# Designing a nanobody against the CheA HPt domain

The target is the HPt domain of chemotaxis protein CheA from Cereibacter sphaeroides.

Target sequence: MDQSDIRSAFFVECEDLMEALNEGLDRIEDTLDDGHDDETVNAVFRAVHSIKGGAGAFKLDALVRFAHQFETTLDALRAGRVSADPPLLALLHKAADRLSDLLQAA

Starting nanobody, numbered sequentially along the chain: QVQLVESGGGMVQPGGSLRLSCAASGFSISTNGMSWVRRAPGKGPEWVSTIIGDGGTTNYADSVKGRFTISRDNAKNTLYLQMNSLKPEDTALYYCAAIDYDRSELHWGQGTQVTVSS

A model of the two together, with the target as the first chain:
């Protein structure tokens, strides 16, 4: 732990990034009937992107691979290639839980 | 080539202040994670503070909260650490470090010494 200088800082930031991610997913889910909230979708994407980038800097391969898959799905949502609906949000919440588990195991 | 150069260290009495600088070249600090880490005599490295993301989100170690402020000047590509109410326990070699999202790499400076003593 104490030999992972910035690595500890990265994991502290990941707590904030995960909070932003979960709040964003809740907000998207709360507004499904009102259409897409582009700003919230972008915020969710940016949180996962930052986790992926930092994980890459520390060579956390499993975390990078999963964050990349999550990011790809979020990019499809952001680009309008998939629609936000209850099955997708259920999948995204499960993905966020898995990302949290991977961060804790790193 | 990526380079981080720290400056601004020195000797100061308890209660005093110092401002550290870290000049970056070869990459942009505005889109990456930037941190200060310190290594006290006889101890391992200790994370101090990080500024990350477009909005400049900051975080601090509990031991420095309320006394230290991290900031950056994107136009000068320079990271700062304002250290107030300095204590002998803050004596350390202070390093600037970068999380380079584009290269997926970690970059370090050589450090600047801060000594706080009566």
């Amino acid at each position: 732990m104490d030999q992972s200088d910035i690595r500890s800082a990265f994991f502290v930031e990941c707590e904030d990034l995960m909070e932003a991610l979960n709040e964003g997913l809740d907000r998207i889910e709360d507004t499904l009937d009102d259409g897409h909230d582009d700003e919230t979708v972008n915020a969710v994407f940016r949180a996962v992107h930052s986790i992926k980038g930092g994980a890459g800097a520390f060579k956390l391969d499993a975390l990078v691979r999963f964050a990349h898959q999550f990011e790809t799905t979020l990019d499809a949502l952001r680009a309008g290639r998939v629609s936000a609906d209850p099955p997708l949000l259920a999948l995204l919440h499960k993905a966020a839980d898995r990302l949290s588990d991977l961060l804790q195991a790193a | 080539q990526v380079q981080l150069v720290e400056s601004g260290g020195g000797m100061v009495q308890p209660g005093g202040s110092l401002r550290l600088s870290c000049a970056a070249s070869g990459f942009s600090i505005s889109t990456n994670g930037m941190s200060w880490v310190r290594r006290a005599p006889g101890k391992g490295p200790e994370w101090v503070s990080t500024i990350i993301g477009d909005g400049g989100t900051t975080n601090y170690a509990d031991s420095v909260k309320g006394r230290f402020t991290i900031s950056r000047d994107n136009a000068k590509n320079t990271l700062y650490l304002q250290m107030n109410s300095l204590k002998p326990e803050d004596t350390a070699l202070y390093y600037c470090a970068a999380i380079d999202y584009d290269r997926s790499e970690l970059h370090w400076g050589q450090g600047t010494q801060v000594t706080v003593s009566s």

Nothing here is measured: all structures and all effects on binding are a model's predictions.

## Step 1: L106E

Problem: What happens when CDR3 residue L106 becomes glutamate?

Solution: The predicted effect is negative, so the starting design remains the incumbent. Neither version can be placed reliably on the target, leaving no contacts to explain the difference.

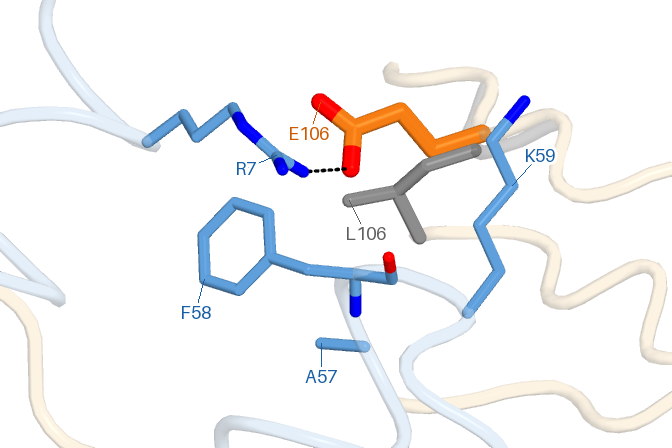
L106E near target R7, A57, F58 and K59, with the old binder overlaid on the new pose (old side chain gray, new orange, target blue). Throughout, dashed lines are the polar contacts of just the one model drawn; the discussion ignores those that don't recur across predictions.

## Step 2: S104H

Problem: How does histidine fare in place of S104 in CDR3?

Solution: The variant is expected to be a weaker binder and is dropped. Its placement is again uncertain, so the cause is unclear.

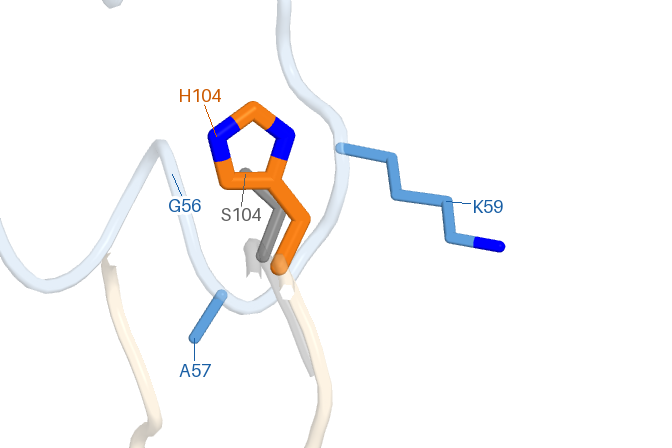
S104H, overlaid on the new pose, near target G56, A57 and K59.

## Step 3: S104G

Problem: What if S104 becomes glycine instead?

Solution: The modelled interface improves, and S104G is kept. The nanobody now has a well-defined pose, in which the G104 backbone hydrogen-bonds to the backbone of target A57. Glycine may help the loop settle against this helix, although the bond itself does not require glycine.

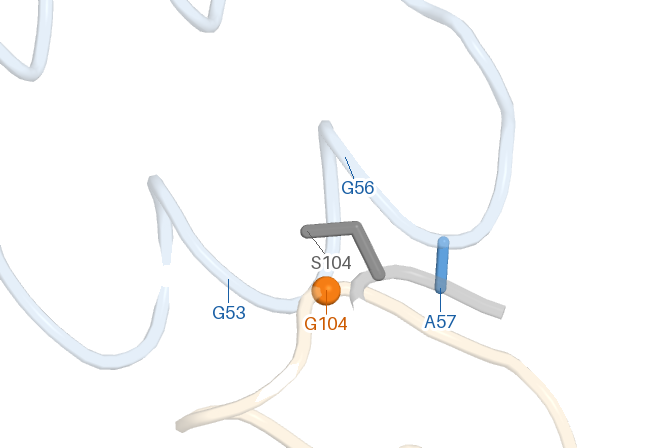
S104G beside target G53, G56 and A57.

## Step 4: T57W and Y101T

Problem: What follows from combining T57W in CDR2 with Y101T in CDR3?

Solution: The pair is expected to reduce affinity and is discarded. In the incumbent, T57 makes no lasting contact, while Y101 hydrogen-bonds to target E13 and rests against target S50, G53 and G54. The variant has no dependable pose. Losing the tyrosine ring is a plausible cause, but the two substitutions cannot be separated.

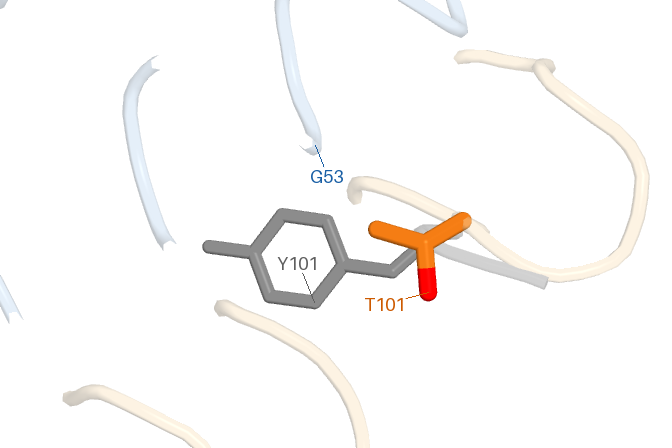
Y101T, overlaid on the new pose, near target G53.

## Step 5: D54E

Problem: Does lengthening CDR2 residue D54 to glutamate matter?

Solution: The predicted effect is slightly positive, and E54 is carried forward. D54 only grazes target R46, and E54 has no consistent partner, so the contacts do not explain this small gain.

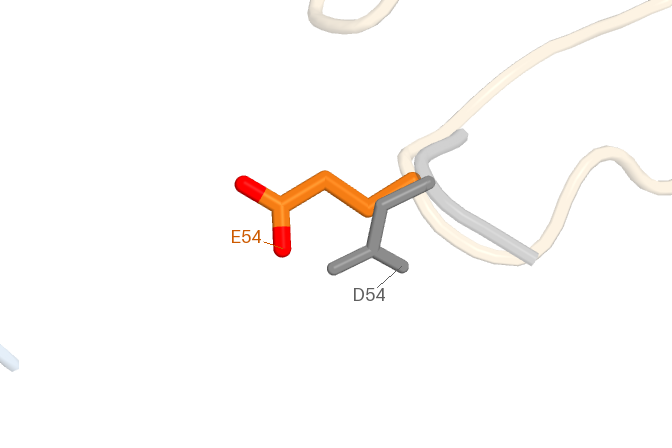
D54E, overlaid on the new pose, with no target residue near enough to draw.

## Step 6: I52A

Problem: What does trimming I52 in CDR2 to alanine do?

Solution: It is predicted to be harmless but no advance, so I52 stays. Both side chains lie against target E13. With alanine, hydrogen bonds appear from the binder's W47 backbone to target D5, its G53 backbone to target E13, and its T57 to target D16, yet they bring no net benefit.

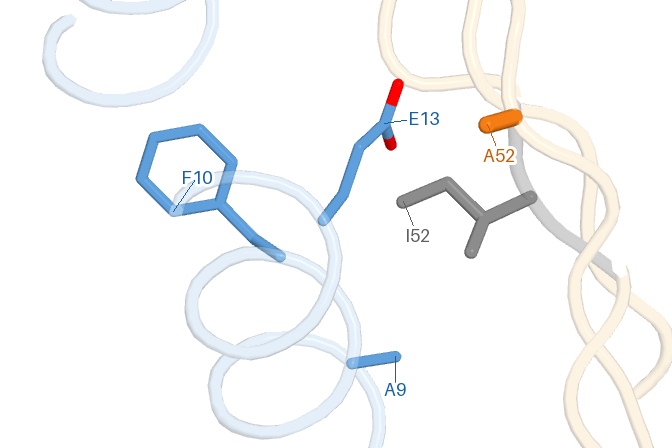
I52A beside target A9, F10 and E13.

## Step 7: G104E

Problem: How does glutamate compare with G104 in CDR3?

Solution: Expected affinity is about the same, and G104 remains. E104 preserves the backbone bond to target A57, forms a salt bridge with target K52 and leans on target G53 and G56. Binder Y95 also meets target M1. A long side chain therefore fits here, though the cost of ordering and desolvating it may cancel the new contacts.

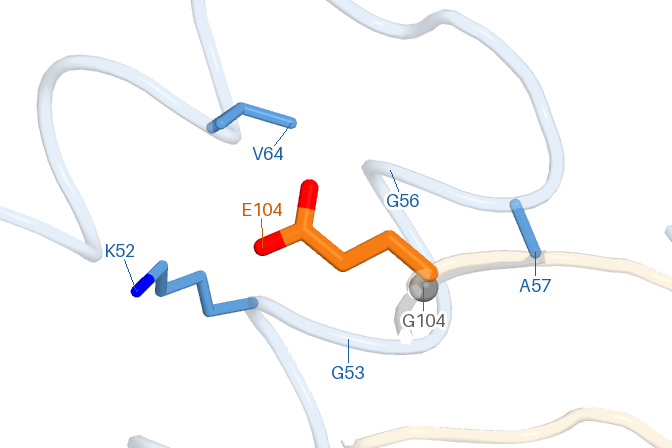
G104E among target K52, G53, G56, A57 and V64.

## Step 8: I52L

Problem: What is the effect of exchanging I52 for its isomer, leucine?

Solution: The modelled interface deteriorates sharply, and the incumbent stands. I52 sits against target E13, whereas the leucine variant cannot be placed with confidence. Moving the branch point outward may put bulk where this part of CDR2 cannot accommodate it.

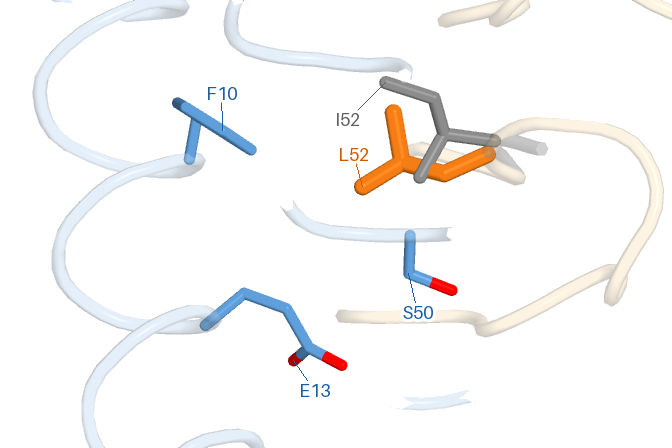
I52L, overlaid on the new pose, near target F10, E13 and S50.

## Step 9: Y101K

Problem: How does the design respond to lysine in place of Y101?

Solution: It is expected to be a much weaker binder, so Y101 is retained. The tyrosine covers target F10, S50, G53 and G54, and with lysine the pose becomes uncertain. Those glycines leave a flat stretch of helix that probably suits a ring better than a flexible, charged chain.

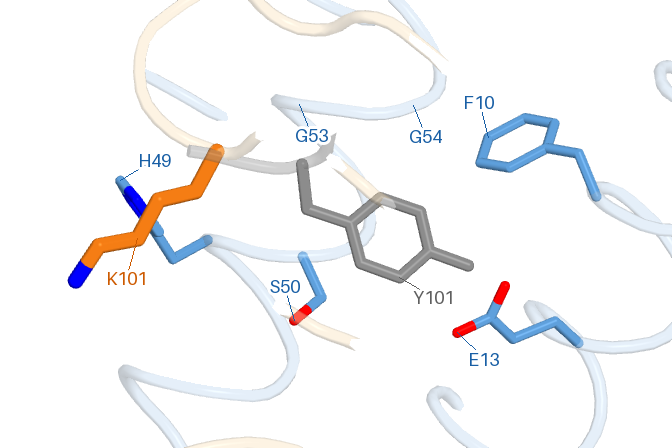
Y101K with target F10, E13, H49, S50, G53 and G54.

## Step 10: T57R

Problem: What comes of replacing T57 in CDR2 with arginine?

Solution: T57R is expected to enhance affinity and joins the incumbent. Threonine has no stable contact, but arginine lies against target D16 and forms a salt bridge with it. Its length and positive charge appear well matched to this acidic part of the helix.

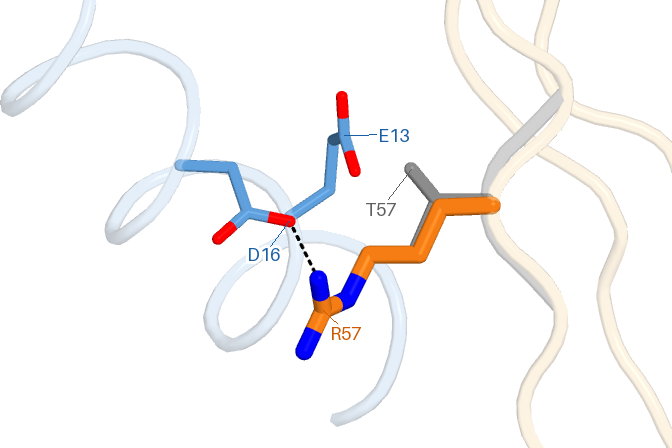
T57R, overlaid on the new pose, near target E13 and D16.

## Step 11: N59M

Problem: What happens when CDR2 residue N59 becomes methionine?

Solution: The predicted effect is neutral, and N59 stays. Unlike the unengaged asparagine, methionine reaches target A9 and V12. Binder S35 gains contact with target I6, and the binder's G53 backbone bonds to target E13. However, binder V37 trades target I6 for M1, and binder R57 loses its packing against target D16, so gains and losses may balance.

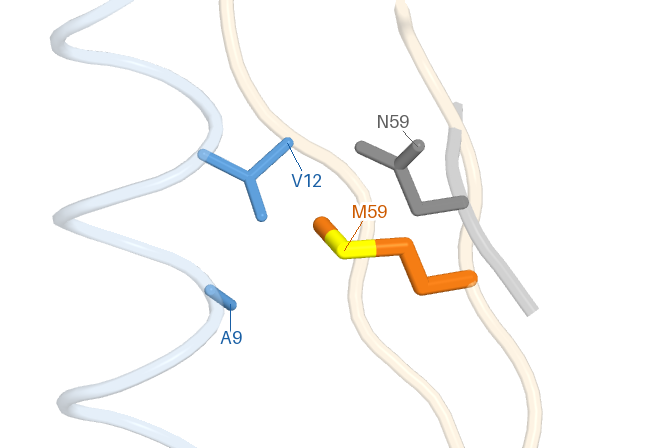
N59M beside target A9 and V12.

## Step 12: Y101L

Problem: How does leucine fare in place of Y101 in CDR3?

Solution: The substitution is predicted to be very harmful and is rejected. Tyrosine lies across target S50, G53 and G54, while leucine leaves no reliable pose. Taken with the lysine and threonine variants, this suggests that the site favors a broad aromatic face and that hydrophobicity alone is not enough.

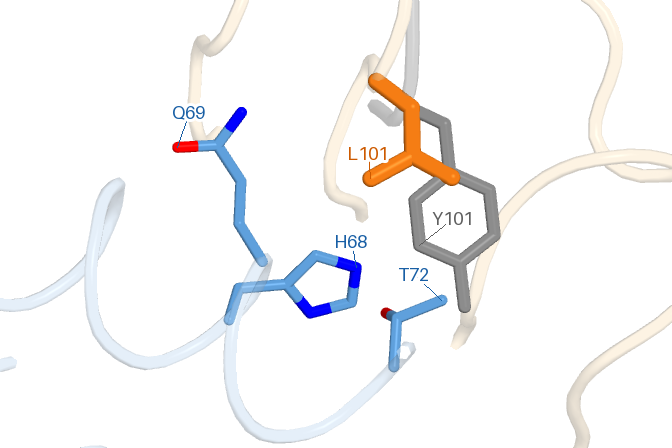
Y101L, overlaid on the new pose, near target H68, Q69 and T72.

## Step 13: S30R and G33F

Problem: What follows from making S30R and G33F together in CDR1?

Solution: The variant is expected to be a stronger binder, and both substitutions are kept. Position 30 has no steady partner before or after. G33 has none either, but F33 nestles against target I6, A9 and F10. Covering this hydrophobic patch is a plausible benefit, although neither substitution is tested alone.

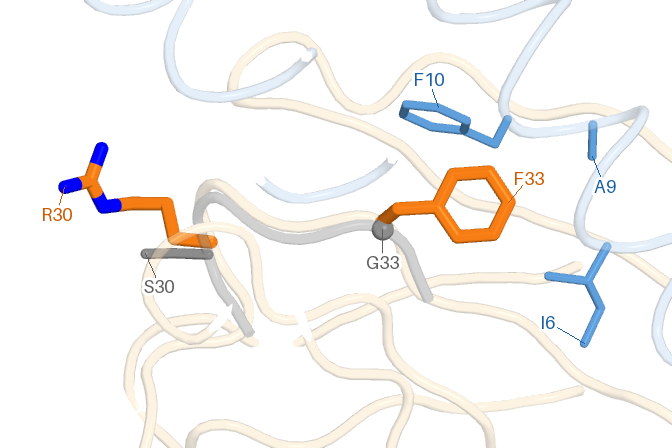
G33F and S30R, with target I6, A9 and F10.

## Step 14: I52A

Problem: What does I52A do in the present incumbent?

Solution: This time the modelled interface improves, and A52 is adopted. Isoleucine presses on target E13, whereas alanine only brushes it. Binder F33 gains target E13 while giving up I6, binder E54 forms a salt bridge with target R46, and binder Y101 picks up target F10. The smaller residue may make room for F33, which was absent in step 6. A substitution's value can depend on its surroundings.

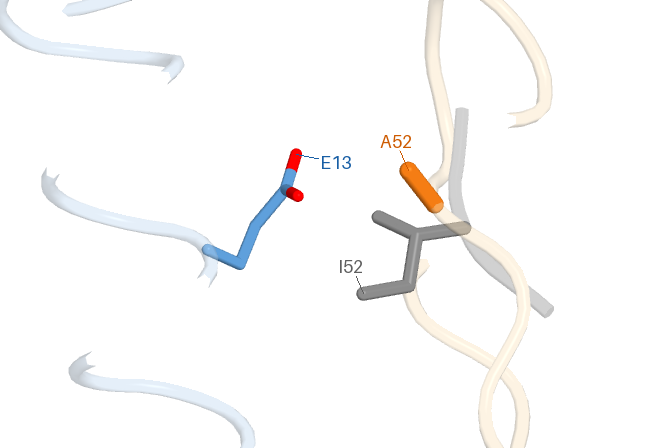
I52A beside target E13.

## Step 15: F33Q and E54D

Problem: What results from pairing F33Q in CDR1 with E54D in CDR2?

Solution: The predicted effect is negative, so F33 and E54 remain. Q33 still touches target A9 and F10 and hydrogen-bonds to the backbone of target I6 and F10, but lacks the ring's contact with target E13. D54 gives up the salt bridge to target R46 and merely skims target E13 and L17.

Elsewhere, binder S35, T50 and A52 gain packing against target I6, A9 and E13, respectively, while binder V37 and R57 lose theirs against target I6 and D16. The new contacts may not repay the lost ring and salt bridge, but neither substitution can be blamed individually.

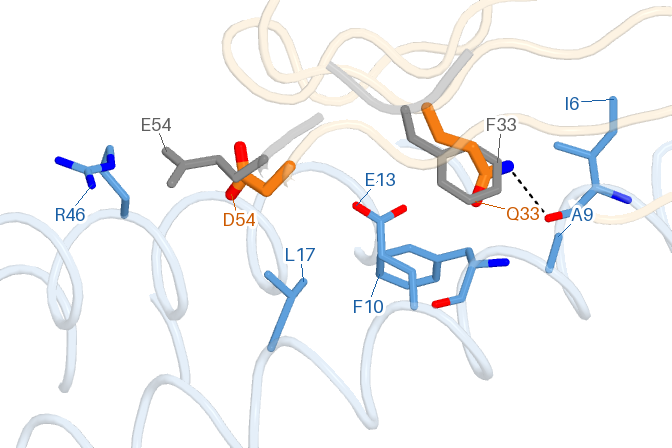
F33Q and E54D, with target I6, A9, F10, E13, L17 and R46.

## Step 16: T31D

Problem: What if T31 in CDR1 becomes aspartate?

Solution: T31D is predicted to be slightly helpful and is kept. Threonine has no regular contact, while aspartate forms a salt bridge with target R46. Binder E54 loses its own bridge to that arginine, and binder R57 loses packing against target D16. The gain may be small because one acid largely takes over from another.

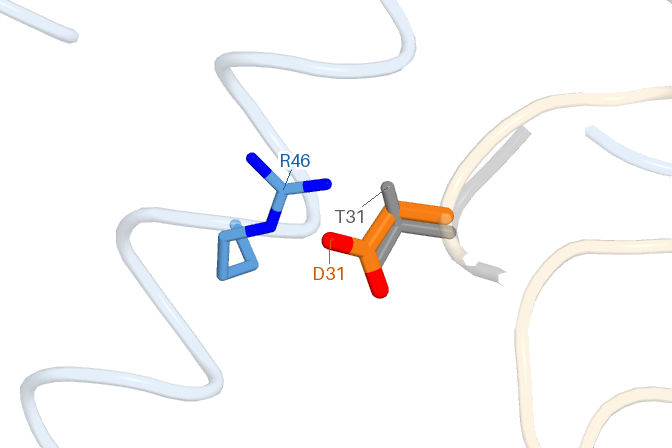
T31D beside target R46.

## The resulting design

The best design carries S30R, T31D, G33F, I52A, D54E, T57R and S104G. It has a confidently modelled interface and is expected to be a far stronger binder than the starting nanobody.

Final sequence: QVQLVESGGGMVQPGGSLRLSCAASGFSIRDNFMSWVRRAPGKGPEWVSTIAGEGGRTNYADSVKGRFTISRDNAKNTLYLQMNSLKPEDTALYYCAAIDYDRGELHWGQGTQVTVSS

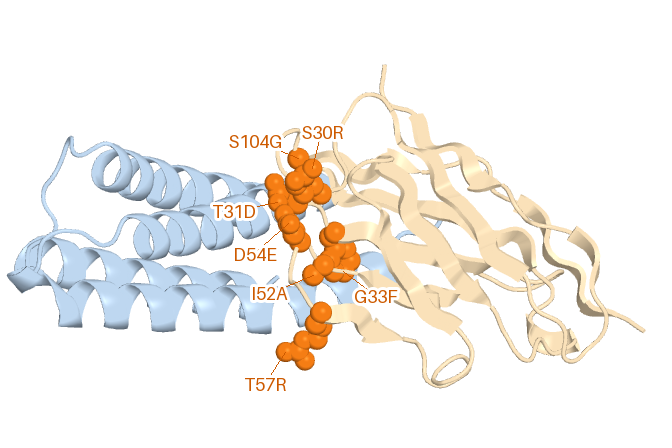
The final complex, with the target pale blue, the binder pale orange and the side chains that differ from the start as orange spheres.

## What this target wants from a binder

The predictions favor an aromatic center. Binder Y101 covers target F10 and the flat patch at S50, G53 and G54, while binder F33 lies on target A9, F10 and E13. With F33 present, a small alanine is preferred at binder position 52. Largely nonpolar support surrounds them: binder I99 meets target F10 and F58, and binder S35, V37 and W108 gather around target I6. Binder W47, L106 and W108 also contact target D5, Q3 and M1, respectively.

Around this center, the predictions favor complementary charges: an acid at binder position 31 for target R46, and arginine at 57 for target D16. In CDR3, D102 hydrogen-bonds to target H49 and the backbone at 104 bonds to target A57, with glycine and glutamate doing about equally well there.

The modelled outcomes argue most strongly against lysine or leucine at binder position 101 and leucine at 52. Histidine at 104 and glutamate at 106 are also disfavored, though tried only in the starting design. Extra contacts, such as those of binder E104 and M59, do not by themselves raise predicted affinity.